User: The target is an IS3 family transposase from Spiroplasma, possibly just one domain of it.

Target sequence: MKILGIKAVKKKRVPDYDKSGPLRFKNILNRNFKANNLNEKWVTDVTYIKTSSGMVYLSAIKDLYNSEIVDWKLSKKPDNELCHTNLKPAITKKGKPKLIHSDQGWPYTNKTWKYLCNSNNIKISMSRRGNSPNNGAYESFFWTLKNECIYTYKVSELNYSNIYNVISDYIEFYNYVRPSLKYKKTPYEFRMEKVSF

Starting antibody Fv, numbered sequentially along each chain: VH: QVQLQQSGAELVRPGTSVKMSCKAAGYTFSSYAIGWIKQRPGHGLEWIGDIIPGLEHANYNEKFKVKATLTADTSSVTAYMQLSSLTSEDSAIYYCTRGYGPAFEYWGQGTLVTVSA VL: DIVMTQSPSSLAMSVGQKVTLSCKSSQSHISTYKGIEPLAWYQQKPGQSPKMLVYFASRRASGVPDRFIGSGSGTDFTLTISSVQAEDLADYFCQQRSLSPYTFGAGTKLELK

Modelled complex:
């Protein structure tokens, strides 16, 4: 699946990155997608969804501990505003992560993103340029959303009138009702087990 | 803290229009739908419509499609509803709400509209 | 339009009693997803705005006491207050958000004896 923003107009290549190192920020995650606690590691990305009214862009933030979608935002425009304004409400709702991971998309390689993360003491991690399928715990959510929800509709059935509620209902299902096939627990059940002590 | 602050009560004459406001705070305005609800004594609650500021798109209950116009201004963090061609049946309390999933989680304090000859 | 019928229209109860409020939908509006019913319950105290108690038929909103229990599916939904308290004096409304226009029940008025 093509991820919007994988190429920015103004990307700079860092020589060290091609030696399995970071692009603009180091890949601190380095394929270690497991977390032992809530708010240890978050991932964020953007996807697009075609509707009969036009394209919508979904920015979502996922906690790697329990796979919970901690917050999300829709927009008609695939701009910095979409991703940057997703982060601050997520922090307000769920607390600050120790680390946030993204690809090298242009929403994440600019001064505003760096400022938002640094001012909240959040470490920035980025995947290497051009690594697509294996950057992936986050792609697993967008794949699931598309195959379990979006692709069950004809495009003519999705429009600006209903897309917000369609996605909202699915994310609620995902967080609270849908158990993982492997662990037989929902993201909410994982969260409640952690906070009960 | 999510807050929805609505404009004050309106006393208006039949046949005129009124525009009320709902100023949001404590969350990302563009990310959530703002719904509008009518409440008349003895008539319960009626959903008028909603607007999603980030999509710049409004949805209406067909009953109110001609009566109501929903807009939002992201720069002032404010949603608006205009009611046109007012009649006595439009006398009610009007709430703005912010939705989360299938429900209205946060409610403004309401704007009383009284249509009087 | 989906009609939401609440019963009873009013009910008087003593503190500590169990109360069950009914909300029936004129048609099945089951969500696409098993276990998701886009049905909410609201409490409105005199002179106040409505407050959400329950969403997705059974999910309690943040800060809502454990005595408020939503359940049901298909066309039949209930809100149970396991042990009524004095502060529960209010009107209670159900709402479906499955199919536009999103409709409310006429409400149940809960009074204390």
């Amino acid at each position: 699946m093509k991820i919007l923003g994988i190429k920015a107009v103004k990307k700079k290549r860092v020589p060290d990155y091609d030696k399995s190192g970071p692009l603009r920020f180091k890949n601190i995650l380095n394929r270690n997608f497991k977390a032992n606690n809530l708010n240890e590691k978050w991932v964020t990305d953007v996807t697009y969804i075609k509707t009969s009214s036009g394209m919508v862009y979904l920015s979502a933030i996922k906690d790697l501990y329990n796979s919970e979608i901690v917050d999300w935002k829709l927009s008609k425009k695939p701009d910095n505003e979409l991703c940057h304004t997703n982060l601050k409400p997520a922090i307000t709702k769920k607390g600050k992560p120790k680390l946030i991971h993204s690809d090298q998309g242009w929403p994440y390689t600019n001064k505003t993103w760096k400022y938002l993360c640094n001012s909240n003491n959040i470490k920035i991690s980025m995947s290497r340029r051009g690594n697509s399928p294996n950057n992936g715990a986050y792609e697993s959510f967008f794949w699931t959303l598309k195959n379990e929800c979006i692709y069950t509709y004809k495009v003519s059935e999705l429009n600006y009138s209903n897309i917000y509620n369609v996605i909202s209902d699915y994310i609620e299902f995902y967080n609270y009702v849908r158990p993982s096939l492997k662990y037989k627990k929902t993201p909410y059940e994982f969260r409640m087990e952690k906070v009960s002590f | 803290q999510v807050q929805l602050q609505q404009s004050g009560a309106e006393l208006v004459r039949p046949g005129t229009s009124v525009k009320m406001s709902c100023k949001a705070a404590g969350y990302t305005f563009s990310s959530y739908a703002i719904g509008w609800i009518k409440q008349r004594p003895g008539h319960g609650l009626e959903w008028i419509g909603d607007i999603i500021p980030g999509l710049e798109h409004a949805n209406y209950n067909e009953k109110f499609k001609v009566k109501a116009t929903l807009t939002a201004d992201t720069s002032s963090v404010t949603a608006y509803m205009q009611l046109s061609s007012l009649t006595s049946e439009d006398s009610a309390i009007y709430y703005c709400t912010r939705g989360y999933g299938p429900a209205f989680e946060y409610w403004g304090q309401g704007t009383l509209v009284t249509v009087s000859a | 339009d989906i009609v939401m019928t609440q019963s009873p229209s009013s009910l008087a109860m003593s503190v500590g009693q169990k109360v069950t409020l009914s909300c029936k939908s004129s048609q099945s509006h089951i969500s696409t997803y098993k276990g998701i019913e886009p049905l909410a319950w609201y409490q409105q105290k005199p002179g106040q705005s409505p407050k959400m108690l329950v969403y997705f038929a059974s999910r309690r909103a943040s800060g809502v006491p454990d005595r408020f229990i939503g359940s049901g599916s298909g066309t039949d939904f209930t809100l149970t207050i396991s042990s009524v308290q004095a502060e529960d004096l209010a009107d209670y409304f159900c709402q479906q958000r499955s199919l536009s226009p999103y409709t409310f029940g006429a409400g149940t008025k809960l009074e204390l004896k």

Reply: Every structure and outcome here is computed, so the verdicts reflect predicted interface scores and not measured affinities.

User: What does heavy-chain Thr28Asp / light-chain Ile36Leu do?

Reply: Thr28 in CDR-H1 packs against target Thr85 and hydrogen-bonds to its backbone, while Ile36 in CDR-L1 rests on target Phe173 and Val177. The variant scores above the start and becomes the baseline. Asp28 forms a salt bridge with target Lys73 and touches Pro89, and Leu36 adds target Glu172 to its contacts. The charge pairing plausibly helps outweigh lost contacts with target Lys76 and Asn165, though neither swap is isolated.

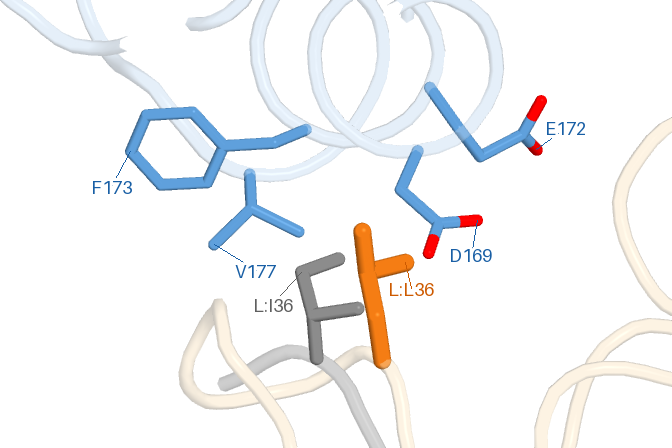
Light-chain Ile36Leu near target Glu172, Phe173 and Val177, with the old side chain gray, the new one orange and target residues blue. Throughout, dashed lines are the polar contacts of just the one model drawn; only those that persist from model to model count as bonds in the text.

User: And heavy-chain Ala33Lys/Tyr100Thr?

Reply: Ala33 in CDR-H1 only grazes target Tyr164, as Tyr100 in CDR-H3 does target Lys93 and Glu172. The modelled interaction gets stronger, so both swaps stay. Lys33 reaches far enough to hydrogen-bond to target Asn165, Thr100 has no lasting contact, and light-chain Arg97 gains a salt bridge with target Asp169. These polar links may explain the gain.

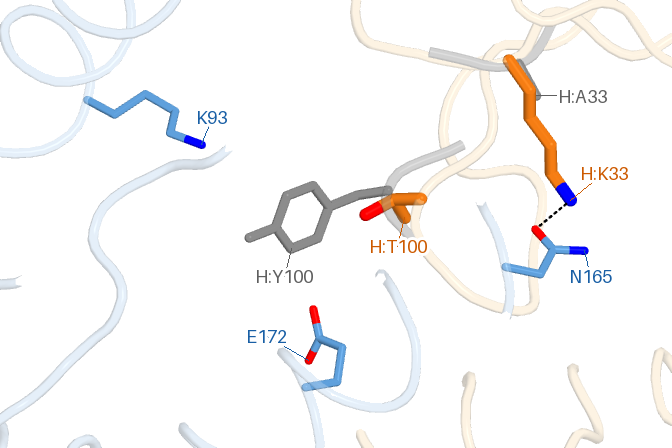
Heavy-chain Ala33Lys/Tyr100Thr with target Lys93, Asn165 and Glu172.

User: How about light-chain Ser31Thr/Tyr33Leu?

Reply: In CDR-L1, Ser31 makes no steady contact, whereas Tyr33 lies against target Asp169, Tyr170 and Phe173. This variant is far less likely to bind, by the model, which cannot place it reliably. Losing the ring's broad surface could matter, but there are no contacts to check that against.

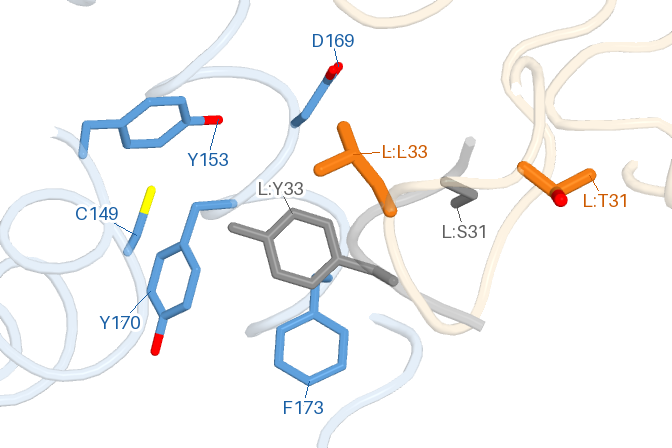
Light-chain Ser31Thr/Tyr33Leu overlaid on the baseline pose, near target Asp169, Tyr170 and Phe173.

User: What happens with heavy-chain Lys33Leu / light-chain Tyr102His?

Reply: Lys33 hydrogen-bonds to target Asn165, which Tyr102 in CDR-L3 just brushes. The score is about level, and the baseline stands. Leu33 packs against target Tyr164, His102 makes no steady contact, and the bridge from light-chain Arg97 to target Asp169 disappears. Heavy-chain Asn59 gains a hydrogen bond to the backbone of target Ser161, so gains and losses may cancel.

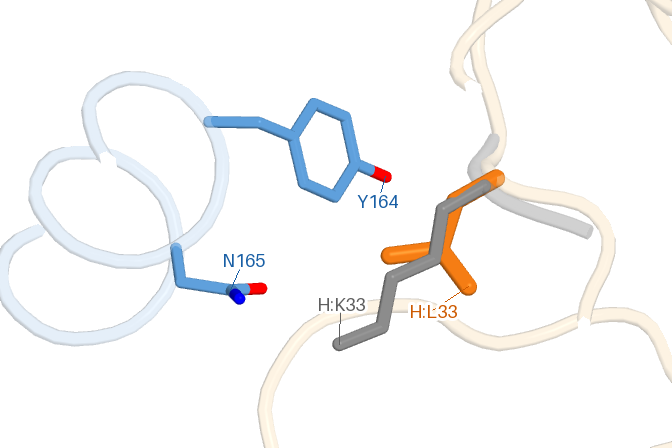
Heavy-chain Lys33Leu beside target Tyr164 and Asn165.

User: And light-chain Thr32Pro?

Reply: Thr32 in CDR-L1 has only a glancing contact with target Tyr153. The variant is far inferior by the score, and no dependable pose emerges. With so little contact to lose, the likelier cause is that proline, which restricts the backbone and lacks an amide hydrogen, distorts the loop.

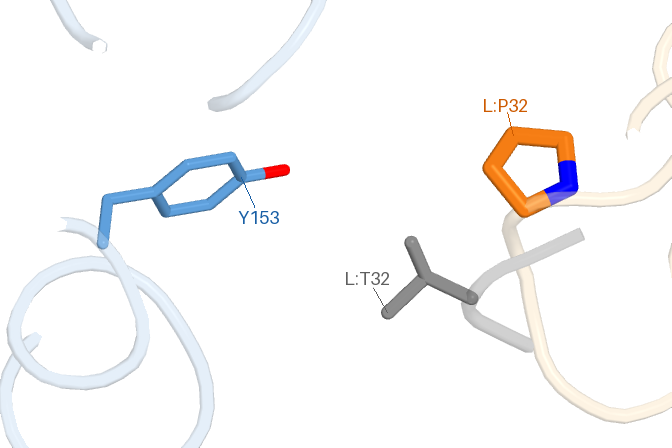
Light-chain Thr32Pro overlaid on the baseline pose, beside target Tyr153.

User: What about heavy-chain Ser30Met / light-chain Thr32Lys?

Reply: Ser30 in CDR-H1 hydrogen-bonds to target Lys73, and Thr32 skims target Tyr153. The modelled interaction is essentially unchanged, so neither swap is kept. Met30 gives up the hydrogen bond, while Lys32 makes one to target Thr152 and packs against Tyr153. It looks like an even trade, and suggests that light-chain position 32 has room for a long, flexible residue.

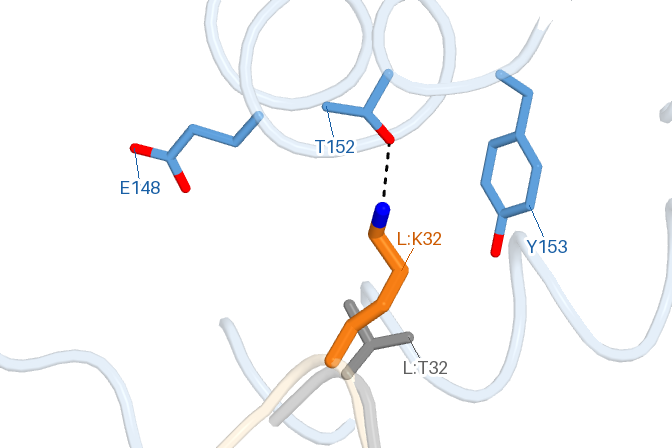
Light-chain Thr32Lys with target Glu148, Thr152 and Tyr153.

User: How does heavy-chain Asp28Thr / light-chain Leu36Trp/Arg59Ser fare?

Reply: Asp28 pairs with target Lys73, and Leu36 covers target Glu172, Phe173 and Val177. Arg59 in CDR-L2 bridges to target Glu172 and leans on Tyr176. The variant scores far below the baseline. The antibody adopts a different pose, with Thr28 and Ser59 out of steady contact and Trp36 on target Phe173 alone. Removing two salt bridges probably hurts, though the bulky tryptophan may share the blame.

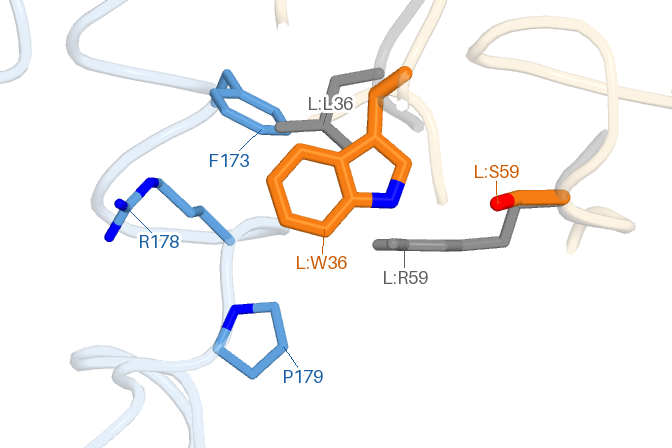
Light-chain Leu36Trp/Arg59Ser with the baseline overlaid on the variant's pose, near target Phe173, Arg178 and Pro179.

User: And heavy-chain Lys33Tyr/Leu55Tyr?

Reply: Lys33 bonds to target Asn165. Leu55 in CDR-H2 lies along target Leu74, Ser75 and Lys76, with a backbone hydrogen bond to Lys76. The modelled interaction gets much weaker, and the placement is too uncertain to give contacts. Either large ring might crowd the interface, but this pair cannot say which.

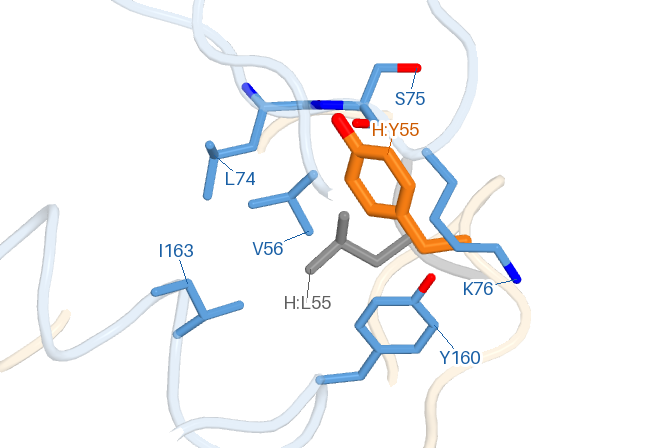
Heavy-chain Leu55Tyr overlaid on the baseline pose, near target Leu74, Ser75 and Lys76.

User: What comes of heavy-chain Tyr32Asn / light-chain Phe56Tyr?

Reply: Tyr32 in CDR-H1 lightly touches target Lys93 and Tyr164, and Phe56 in CDR-L2 sits against target Glu172. By the score, the variant is markedly inferior. Asn32 still grazes target Tyr164 and Tyr56 still meets Glu172, but the pose shifts, breaking the salt bridges from heavy-chain Asp28 to target Lys73 and light-chain Arg97 to target Asp169. The damage therefore seems indirect, and could stem from either swap.

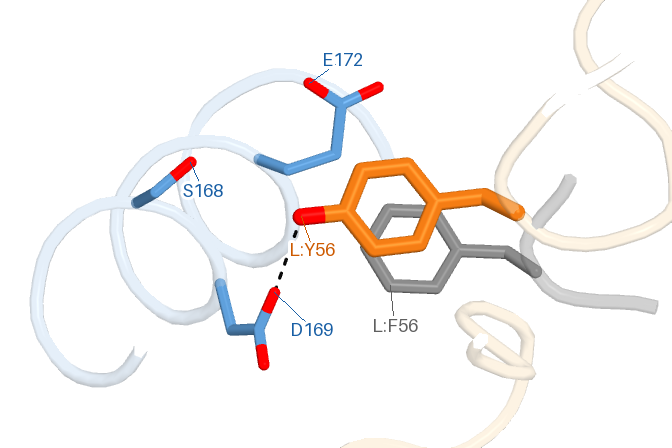
Light-chain Phe56Tyr with target Ser168, Asp169 and Glu172.

User: What about heavy-chain Ser30Thr/Gly54Ser / light-chain Tyr33Leu?

Reply: Ser30 bonds to target Lys73, Gly54 in CDR-H2 pairs backbone to backbone with target Lys76, and Tyr33 rests on target Asp169, Tyr170 and Phe173. The variant is more likely to bind, by the model, and becomes the baseline. Thr30 and Leu33 keep their predecessors' contacts. Ser54 retains the backbone pairing, hydrogen-bonds to the backbone of target Leu74 and packs against Ser75, although heavy-chain Leu55 loses its bond to Lys76. A closer fit along this target strand may be the benefit. Light-chain position 33 evidently needs no ring here, despite the earlier Ser31Thr/Tyr33Leu result.

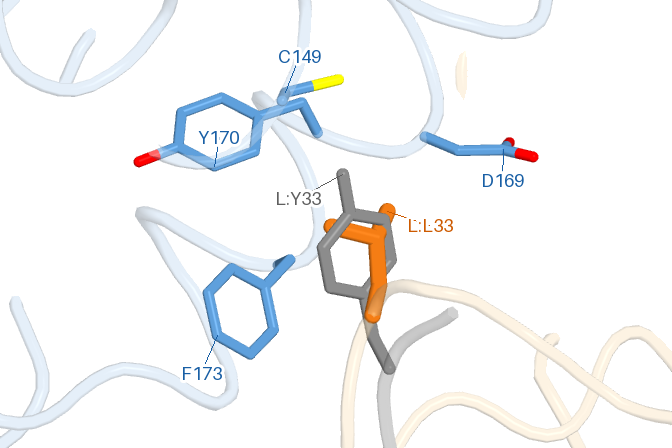
Light-chain Tyr33Leu with target Cys149, Asp169, Tyr170 and Phe173.

User: And heavy-chain Ile52Phe / light-chain Phe56Glu?

Reply: Ile52 in CDR-H2 packs against target Tyr164, and Phe56 against target Asp169 and Glu172. The score falls far below the baseline's, with no trustworthy pose. Glu56 would put a negative charge beside two target carboxylates, and Phe52 may be too large for its place. Either could be responsible.

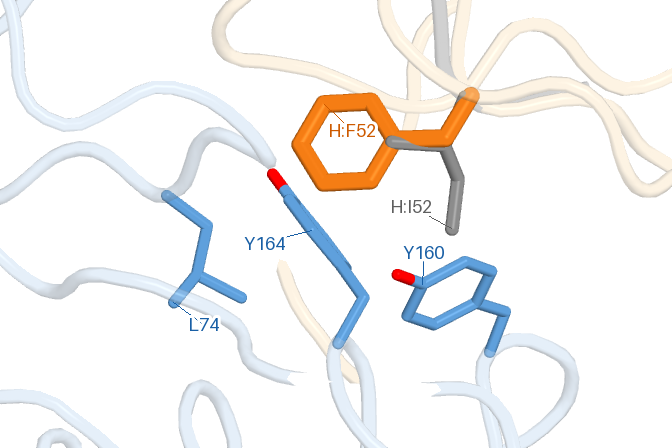
Heavy-chain Ile52Phe overlaid on the baseline pose, near target Leu74, Tyr160 and Tyr164.

User: How about light-chain Leu33Ile/Leu36Thr?

Reply: Leu33 touches target Asp169, Tyr170 and Phe173, and Leu36 touches target Phe173 and Val177. The variant roughly ties with the baseline, which stays. Ile33 trades target Asp169 for Cys149, and Thr36 keeps only Phe173. Elsewhere, light-chain Tyr55 gains a hydrogen bond to target Glu172, while heavy-chain contacts around target Lys76 rearrange, with Glu56 losing its salt bridge. The patch around target Phe173 seems to accept several modestly sized side chains.

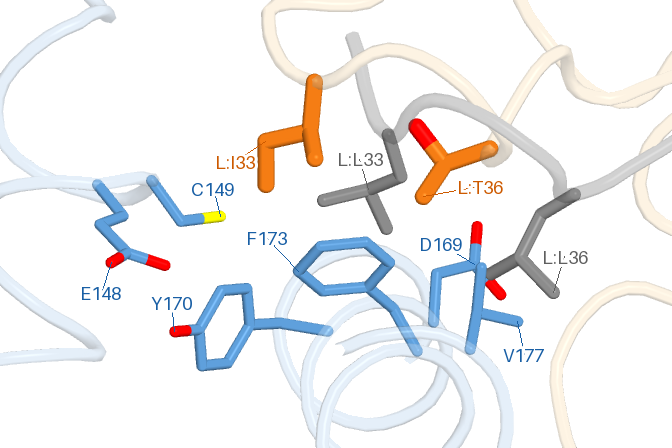
Light-chain Leu33Ile/Leu36Thr with target Cys149, Asp169, Tyr170, Phe173 and Val177.

User: What does heavy-chain Leu55Val/Gly99Glu/Gly101Tyr do?

Reply: Leu55 lies against target Ser75 and Lys76. In CDR-H3, Gly99 has no steady contact and Gly101 grazes target Ser168. The model rates this variant much less likely to bind and finds no convincing pose. The glycines may provide turns or clearance that larger residues cannot, though shortening Leu55 could also contribute.

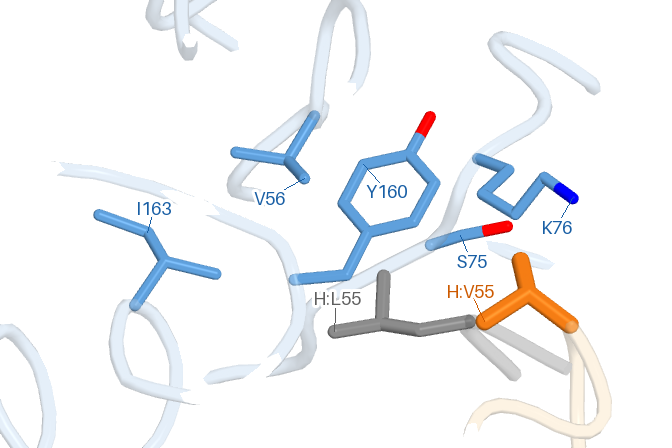
Heavy-chain Leu55Val overlaid on the baseline pose, near target Val56, Ser75 and Lys76.

User: And heavy-chain Ser31Pro/Tyr32Leu / light-chain Arg59Leu?

Reply: Ser31 in CDR-H1 hydrogen-bonds through its backbone to target Tyr164, and Tyr32 bonds to target Lys93. Arg59 bridges to target Glu172 and rests on Tyr176. The modelled interaction weakens sharply. In a different pose, Leu32 lands on target Glu172 and Tyr176, Pro31 brushes Glu172, and Leu59 skims Val177. Losing those polar links probably removes what held the original orientation.

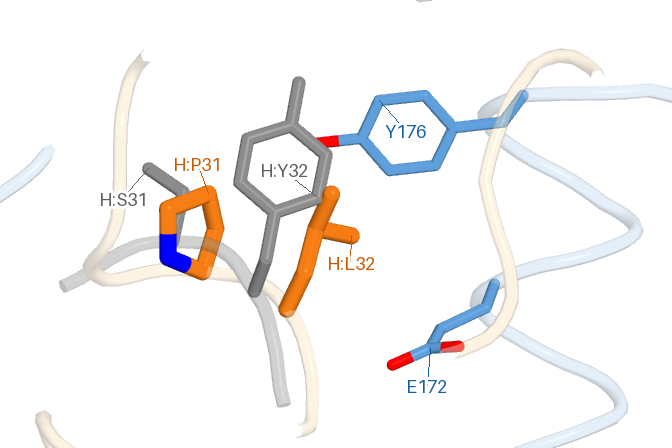
Heavy-chain Ser31Pro/Tyr32Leu with the baseline overlaid on the variant's pose, near target Glu172 and Tyr176.

User: What about heavy-chain Leu55Tyr on its own?

Reply: Leu55 packs against target Ser75 and Lys76. The variant scores far below the baseline and cannot be placed with confidence. This swap alone is enough for that, so it could also account for the Lys33Tyr/Leu55Tyr result. The site probably cannot fit a long, rigid ring.

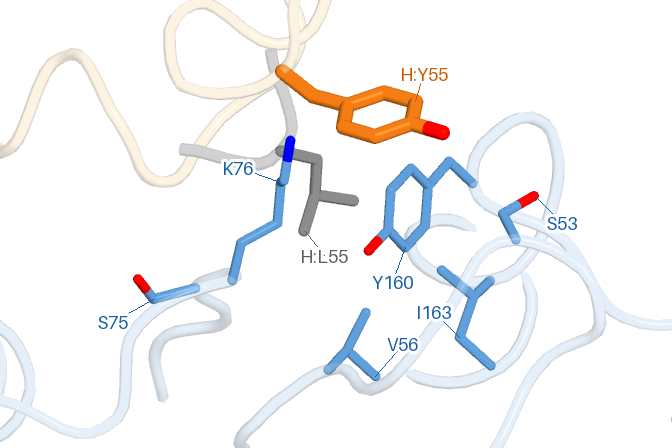
Heavy-chain Leu55Tyr overlaid on the baseline pose, near target Val56, Ser75, Lys76 and Tyr160.

User: How does heavy-chain Glu105Asp / light-chain Ser31Thr fare?

Reply: Neither Glu105 in CDR-H3 nor Ser31 in CDR-L1 has a steady target contact. The variant is superior by the score, and both swaps carry forward. The new residues make no steady contact either, and heavy-chain Ser54 stops packing on target Ser75, so the contacts do not explain the gain. Light-chain Thr31 and Leu33 now coexist, which suggests their earlier poor showing depended on the surrounding sequence.

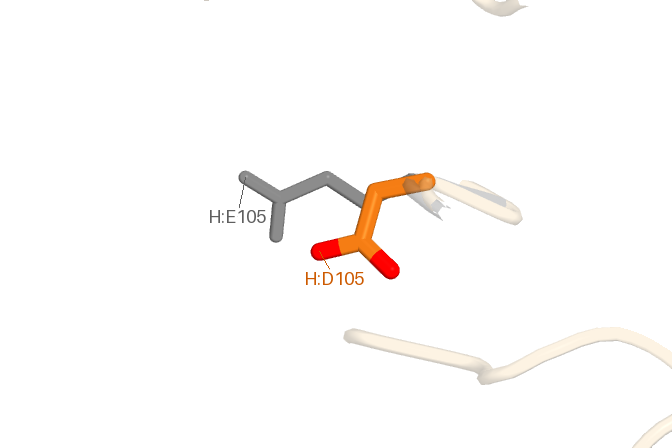
Heavy-chain Glu105Asp, with no target residue close enough to draw.

User: And light-chain Pro101Thr?

Reply: Pro101 in CDR-L3 has no lasting contact with the target. The modelled interaction strengthens, making this the baseline. Thr101 has no such contact either, but light-chain Leu36, Arg97 and Leu99 gain packing against target Asp169, Asn165 and Asn162, respectively. Releasing proline's backbone constraint may let the loop settle closer.

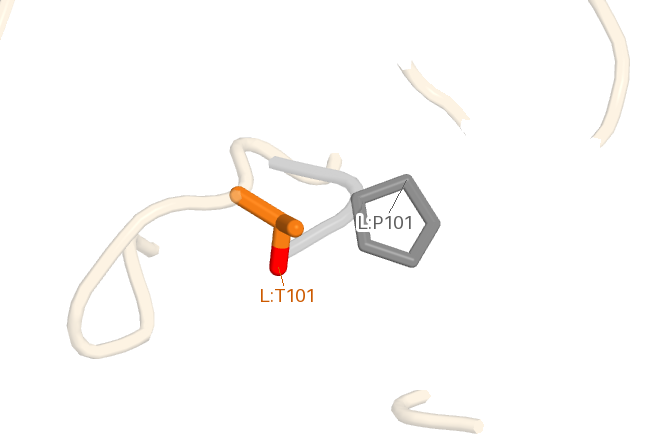
Light-chain Pro101Thr, with no target residue near enough to be shown.

User: Which design is best overall, and what does this target want?

Reply: That last variant is best, scoring far above the start with a confidently predicted interface. It carries heavy-chain Thr28Asp/Ser30Thr/Ala33Lys/Gly54Ser/Tyr100Thr/Glu105Asp and light-chain Ser31Thr/Tyr33Leu/Ile36Leu/Pro101Thr.

Its sequence is: VH: QVQLQQSGAELVRPGTSVKMSCKAAGYDFTSYKIGWIKQRPGHGLEWIGDIIPSLEHANYNEKFKVKATLTADTSSVTAYMQLSSLTSEDSAIYYCTRGTGPAFDYWGQGTLVTVSA VL: DIVMTQSPSSLAMSVGQKVTLSCKSSQSHITTLKGLEPLAWYQQKPGQSPKMLVYFASRRASGVPDRFIGSGSGTDFTLTISSVQAEDLADYFCQQRSLSTYTFGAGTKLELK

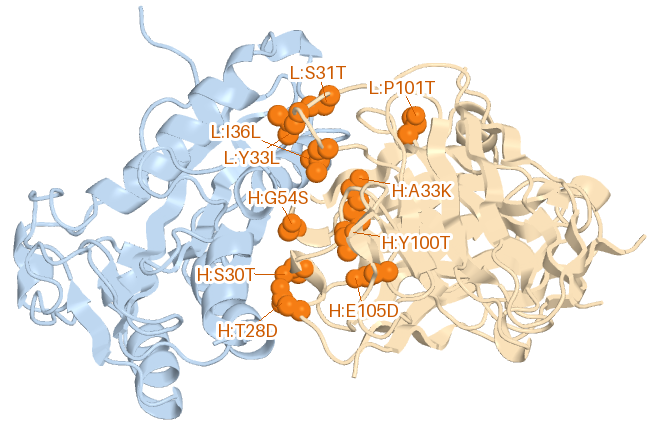
The whole final complex, with the target pale blue, the binder pale orange and side chains that differ from the start as orange spheres.

The predictions favor complementary charges at both sides of the site. Heavy-chain Asp28 and Glu56 pair with target Lys73 and Lys76, while light-chain Arg97 and Arg59 pair with target Asp169 and Glu172. Small hydroxyl residues at heavy-chain 30 and 54 suit the target strand at Lys73 and Leu74. Heavy-chain Tyr32 bonds to target Lys93, and heavy-chain Lys33 and light-chain Tyr102 to target Asn165.

For packing, they favor medium aliphatic side chains: heavy-chain Ile52 on target Tyr164, heavy-chain Leu55 on target Ser75 and Lys76, and light-chain Leu33 and Leu36 around target Phe173. Light-chain position 101 does better with threonine than proline.

The clearest things to avoid are tyrosine at heavy-chain 55 and proline at light-chain 32. On weaker evidence from combined swaps, the predictions also disfavor removing the salt bridges, replacing heavy-chain Tyr32 or the CDR-H3 glycines, adding bulk at heavy-chain 52 or light-chain 36, and placing an acid at light-chain 56.